Changing a 74-residue minibinder against an ArsR-family transcriptional regulator

The target is an ArsR-family transcriptional regulator from a mine drainage metagenome.

Target sequence: MTEETDACEVKSIEPVDIDQFEKLGEVLGVLSNKTRLAIITIALEHGSVCACRLQESLGLPQPTVTVHLQKLYSAGLLRKREAWRYTYYSIKEEYGTLLKAVLEGKQNTR

Starting binder: MITKDEVDDFMDAFADAFLAKVNSKNSSDEEIEDLMSSYLQQFRDLLQEESDLSSDTIDEIIEELREKLESLLS

Every structure and every effect on binding described here was computed by a structure prediction model and its scoring of the interface; nothing was measured.

The first mutant carried two replacements in the binder's helix 2, Leu46→Val and Glu50→Asp. Its predicted affinity was much lower than that of the starting design, which stayed the incumbent. In the starting design, Leu46 rested against the target's Thr64, while Glu50 had only slight contact with the target's Asn33, Lys34 and Thr35. The model found no reliable placement for the mutant, so its new contacts are unknown. Both replacements shorten a side chain, which may have weakened the helix's hold, but the pair cannot be separated.

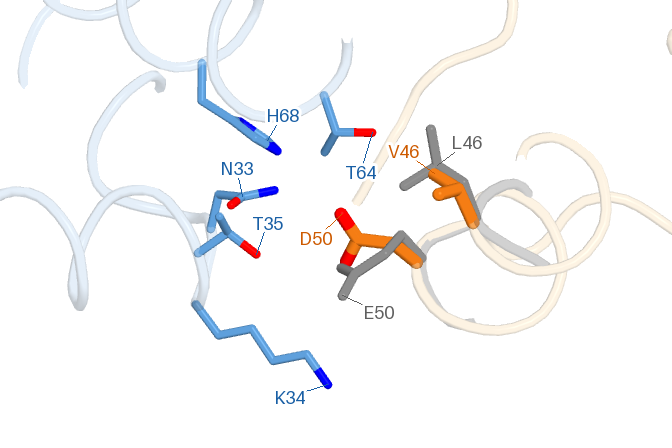
Close-up of Leu46→Val and Glu50→Asp on the earlier design's pose, with the old side chains gray, the new ones orange and the target's Asn33, Lys34, Thr35, Thr64 and His68 blue. In every panel, a dashed line is a polar contact in that particular model; a bond that most other predictions lack is treated as absent in the text.

The next mutant changed helix 1 of the binder, with Glu6→Phe and Phe10→Tyr. It was far inferior by the score, and the incumbent was kept. Glu6 had formed salt bridges with the target's Arg36 and Lys71, and Phe10 had covered the target's Thr64, Val67 and His68. No dependable pose emerged for the mutant. Phenylalanine cannot replace the negative charge of glutamate beside two positive residues, a likely part of the loss, though the added hydroxyl at position 10 may have contributed too.

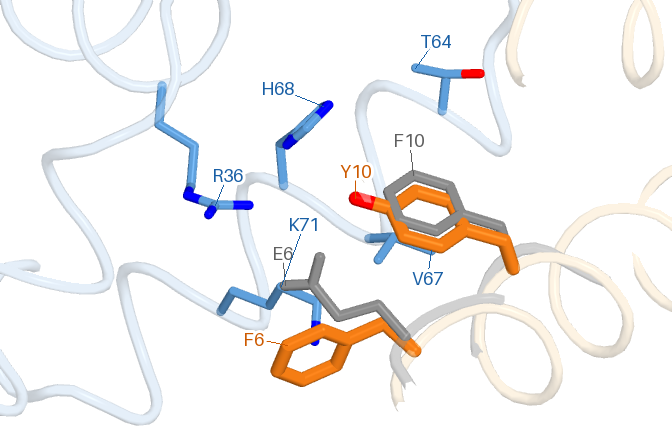
Close-up of Glu6→Phe and Phe10→Tyr on the earlier design's pose, with the target's Arg36, Thr64, Val67, His68 and Lys71.

Asp9→Ile in helix 1 was then combined with Gln42→Val in helix 2. This mutant was predicted to destabilize the complex severely, so neither replacement was carried forward. Asp9 had made a salt bridge with the target's Lys71, and Gln42 had touched the target's Pro61. Both replacements swap a polar or charged side chain for a greasy one. Without a trustworthy pose for the mutant, the contacts do not settle which change mattered or why.

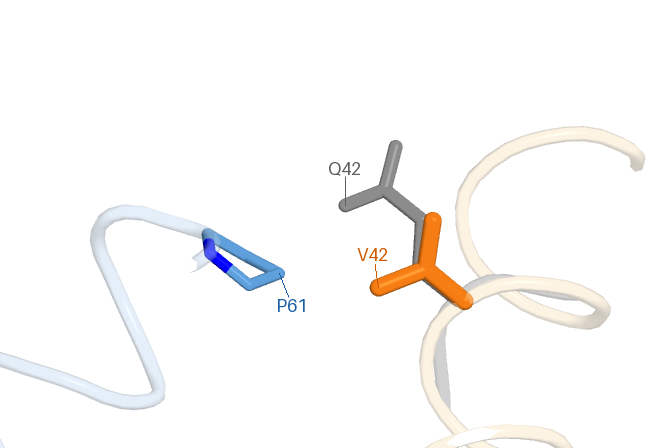
Close-up of Gln42→Val on the earlier design's pose, with the target's Pro61.

A triple mutant followed: Phe10→His and Phe14→Tyr in helix 1, with Glu50→Ile in helix 2. It underperformed the incumbent by a wide margin in silico and was dropped. Phe10 had sat on Thr64, Val67 and His68 of the target, and Phe14 on the target's Pro61 and Pro63. The mutant's placement was too uncertain to read. Histidine and tyrosine both bring polarity to spots where phenylalanine had met largely nonpolar surface, which may have hurt, but three simultaneous changes leave the blame shared.

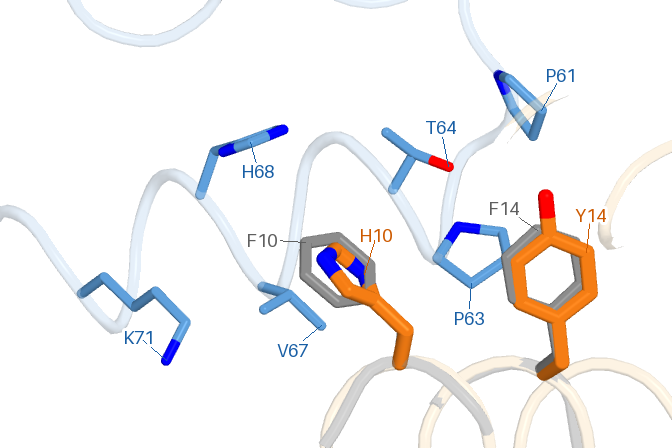
Close-up of Phe10→His and Phe14→Tyr on the earlier design's pose, with the target's Pro61, Pro63, Thr64, Val67, His68 and Lys71.

Phe10→Ala was tested alone. Predicted affinity fell sharply, and the incumbent stood. Here the effect belongs to one residue: alanine lacks the aromatic ring that had covered the target's Thr64, Val67 and His68. The model no longer placed the binder with confidence, which suggests that this ring helped to hold the starting pose together.

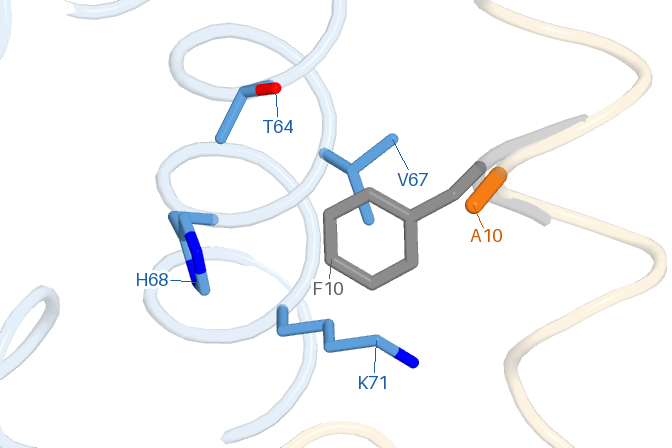
Close-up of Phe10→Ala on the earlier design's pose, with the target's Thr64, Val67, His68 and Lys71.

Another helix 1 mutant paired Asp9→Met with Ala13→Ile. It outperformed the incumbent in silico, and both replacements were carried forward. Asp9 gave up its salt bridge with the target's Lys71, and Met9 lay against the target's Gln70 instead. Ala13 had touched only Pro63, whereas Ile13 reached the target's Pro63, Thr66 and Val67. The binder also shifted: Phe14 gained Thr64, Phe10 exchanged Thr64 for Lys71, Tyr39 met Pro63, and Glu6 kept its salt bridge with Lys71 but lost the one with Arg36. The larger nonpolar side chain at position 13 probably helped, although Met9 arrived with it.

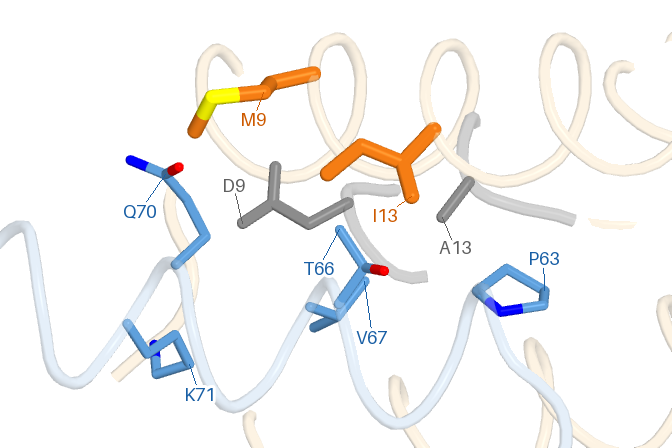
Close-up of Asp9→Met and Ala13→Ile, with the target's Pro63, Thr66, Val67, Gln70 and Lys71.

On this new incumbent, Phe14→Leu was combined with Glu50→Asp. The mutant's predicted affinity was much lower, and it was set aside. After the shift, Phe14 covered the target's Pro63, Thr64 and Val67, while Glu50 hydrogen-bonded to Asn33 and formed salt bridges with Arg36 and Lys71. Leucine has no aromatic ring, and aspartate keeps the charge on a shorter side chain. Either loss could have mattered, and no reliable pose was available to tell them apart.

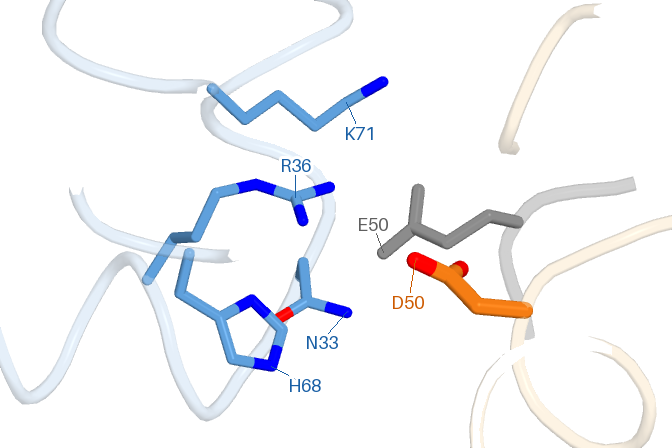
Close-up of Glu50→Asp, with the target's Asn33, Arg36, His68 and Lys71.

Glu6→Ile and Phe14→Lys came next, both in helix 1. The score placed this mutant far below the incumbent, which was retained. Glu6 had been paired with the target's Lys71, and Phe14 had filled the patch of Pro63, Thr64 and Val67. One replacement removes a negative charge beside a lysine, and the other puts a positive charge on a mostly nonpolar patch. Both are plausible causes, but the mutant's pose was unresolved.

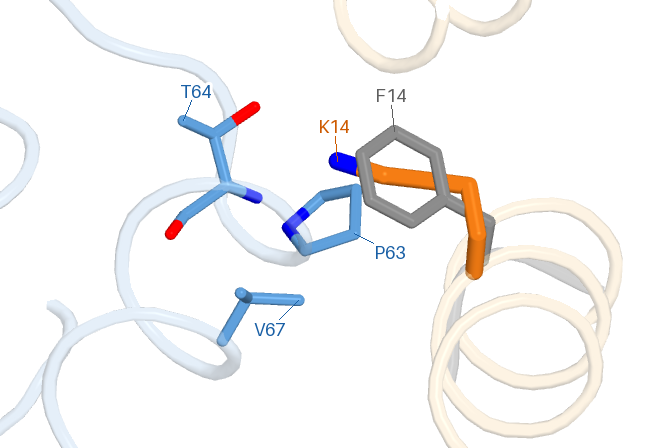
Close-up of Phe14→Lys on the earlier design's pose, with the target's Pro63, Thr64 and Val67.

Three replacements were then made together: Ile13→Leu and Phe14→Trp in helix 1, and Tyr for Leu46 in helix 2. The complex was predicted to be strongly destabilized, and the incumbent remained. Ile13 had touched Pro63, Thr66 and Val67 of the target, Phe14 had touched Pro63, Thr64 and Val67, and Leu46 had touched Val67. All three replacements are nonpolar or aromatic, so greasiness alone was evidently not enough. Poor fit is a reasonable guess, but the model gave no firm pose to confirm it.

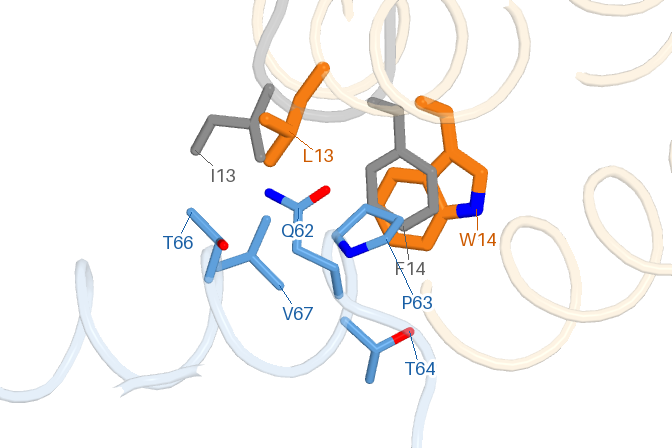
Close-up of Ile13→Leu and Phe14→Trp, with the target's Gln62, Pro63, Thr64, Thr66 and Val67.

Gln42→Asp, in helix 2, was tried by itself. Predicted affinity increased, and Asp42 joined the incumbent. Gln42 had touched the target's Pro61 and hydrogen-bonded to its Thr64; Asp42 kept the first contact and lost the second. The listed contacts therefore do not explain the gain. The replacement does add a negative charge, but no new partner for it appeared.

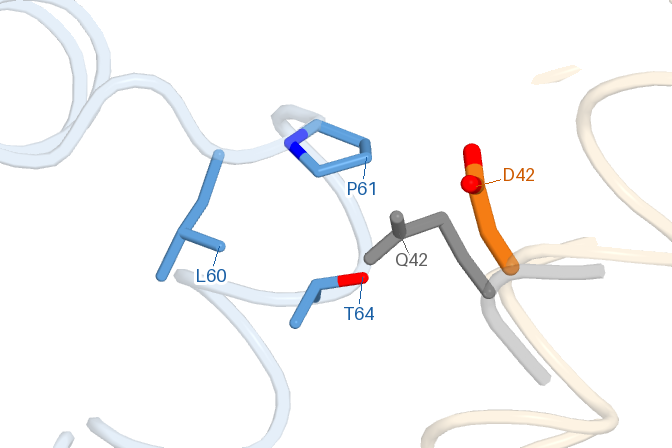
Close-up of Gln42→Asp, with the target's Leu60, Pro61 and Thr64.

The following mutant joined Phe10→Asn in helix 1 to Glu50→Trp in helix 2. It was inferior by the score, though not drastically, and was not kept. Asn10 still touched the target's Val67 but lost Lys71. Trp50 lay against Arg36, Val67 and Lys71, yet the salt bridges of Glu50 with Arg36 and Lys71 were gone. Broad aromatic contact apparently did not make up for what was lost, though the two replacements cannot be judged separately.

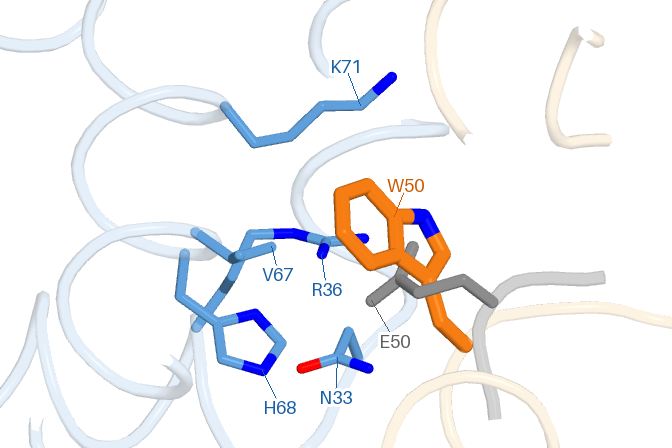
Close-up of Glu50→Trp, with the target's Asn33, Arg36, Val67, His68 and Lys71.

Ile13→Phe and Ala17→Tyr enlarged two side chains of helix 1. Predicted affinity was essentially unchanged, and the incumbent was kept. Phe13 exchanged the target's Pro63 for Gln70 while holding Thr66 and Val67. Ala17 had touched only Pro63; Tyr17 added Gln62 and Thr66, with a hydrogen bond to the latter. Meanwhile, Glu50 lost its salt bridge with Lys71. That loss may have offset the added contact.

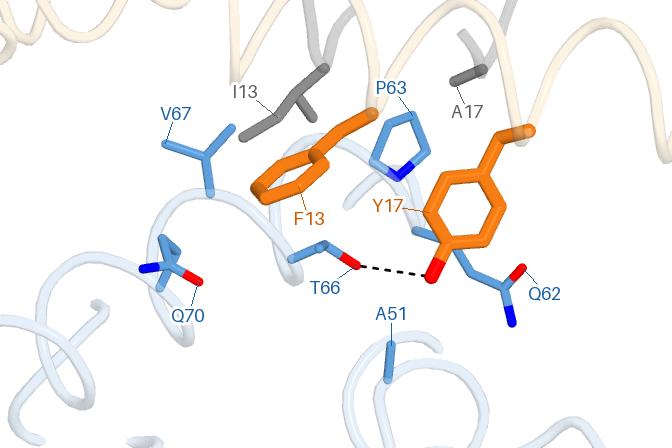
Close-up of Ile13→Phe and Ala17→Tyr, with the target's Ala51, Gln62, Pro63, Thr66, Val67 and Gln70.

Met1→Asn, in the binder's leading loop, was paired with Asp5→Ser at the start of helix 1. This mutant was predicted to stabilize the complex, and both replacements were carried forward. Met1 had made no steady contact; the backbone of Asn1 hydrogen-bonded to the target's Lys71. Residue 5 touched nothing steadily before or after. Phe14 gained contact with Val67, while Glu50 lost its salt bridge with Lys71. Since the new hydrogen bond came from the backbone, it gives no clear evidence that the asparagine side chain itself was useful.

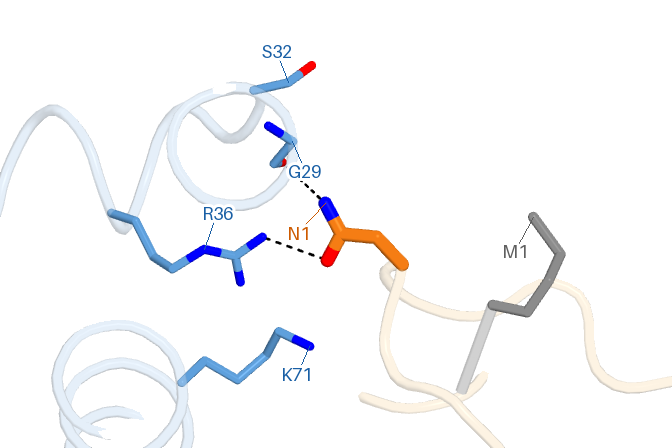
Close-up of Met1→Asn, with the old binder laid onto the new pose and the target's Gly29, Ser32, Arg36 and Lys71.

Ala17→Asn in helix 1 was then combined with Glu31→Gln and Met36→Ile in helix 2. The mutant was superior by the score, and all three replacements entered the incumbent. Asn17 touched the target's Pro63, just as Ala17 had, and residues 31 and 36 had no steady target contact in either version. Tyr39 even lost its contact with Pro63. The contacts do not account for the improvement, and it cannot be assigned to any one replacement.

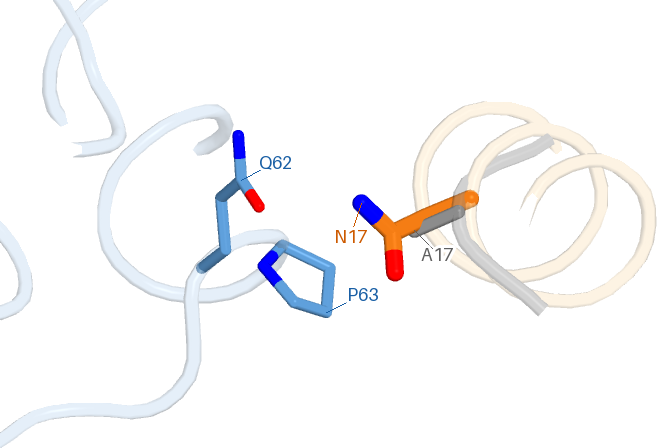
Close-up of Ala17→Asn, with the target's Gln62 and Pro63.

Phe10→Ala returned in this changed background, together with Lys21→Ile, also in helix 1. The score barely moved, and the incumbent was retained. Phe10 had touched the target's Val67, Gln70 and Lys71; Ala10 kept only Val67. Residue 21 had no steady contact either way. The ring at position 10 may have become less critical once its surroundings changed, though a compensating effect from Ile21 cannot be excluded.

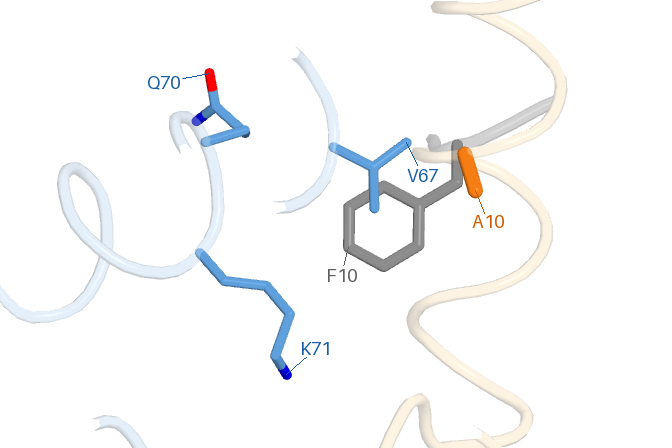
Close-up of Phe10→Ala, with the target's Val67, Gln70 and Lys71.

Thr3→Tyr, in the leading loop, was made alone. It neither gained nor lost appreciably in predicted affinity, so the incumbent stayed. Tyr3 only grazed the target's Lys71. The backbone of Asn1 hydrogen-bonded to that same lysine, but Ile13 lost its contact with Gln70. These small changes may simply have balanced out.

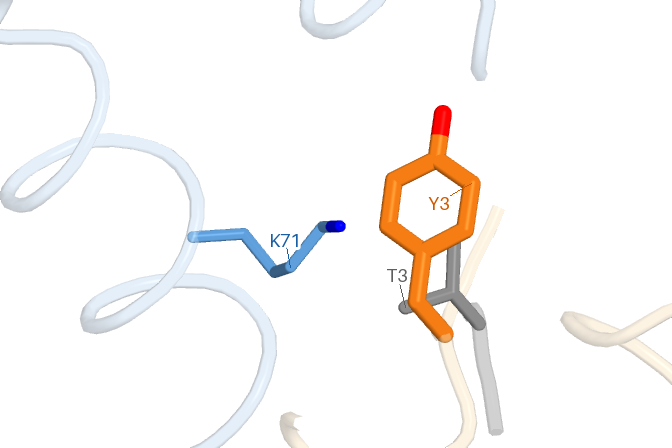
Close-up of Thr3→Tyr, with the target's Lys71.

The overall best was therefore the incumbent carrying Met1→Asn, Asp5→Ser, Asp9→Met, Ala13→Ile, Ala17→Asn, Glu31→Gln, Met36→Ile and Gln42→Asp. Its predicted affinity was much higher than that of the starting design, and the model placed it with confidence.

Best design: NITKSEVDMFMDIFADNFLAKVNSKNSSDEQIEDLISSYLQDFRDLLQEESDLSSDTIDEIIEELREKLESLLS

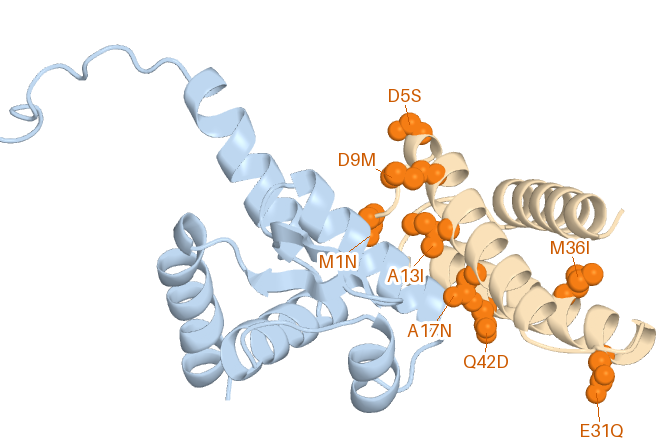
The whole complex, with the target pale blue, the binder pale orange and the side chains that differ from the starting design shown as orange spheres.

Taken together, the predictions favored a binder whose helix 1 laid a nonpolar strip along the target's Pro63, Thr64, Thr66 and Val67. Phe14 was central to it: tyrosine, leucine, lysine and tryptophan all accompanied large predicted losses, though always alongside other replacements. At position 13, isoleucine was favored over alanine, in company with Met9; phenylalanine appeared tolerable, while leucine was tried only in a mutant that failed badly by the score. Phe10 was essential in the starting pose but seemed less so later.

Around the target's Arg36 and Lys71, the predictions favored keeping glutamate at positions 6 and 50. Nonpolar replacements at either site, and the shorter aspartate at position 50, appeared only in mutants that scored lower, again never alone. Yet not every salt bridge was needed, since Asp9 gave way to methionine in an improved mutant. In helix 2, Leu46 was best left alone on present evidence, and aspartate at position 42 was the one improvement traced to a single replacement, for reasons the contacts do not show. What the predictions advised against was removing the ring at position 14, giving up the acids near Arg36 and Lys71, and assuming that a bigger side chain or more contact must mean tighter binding.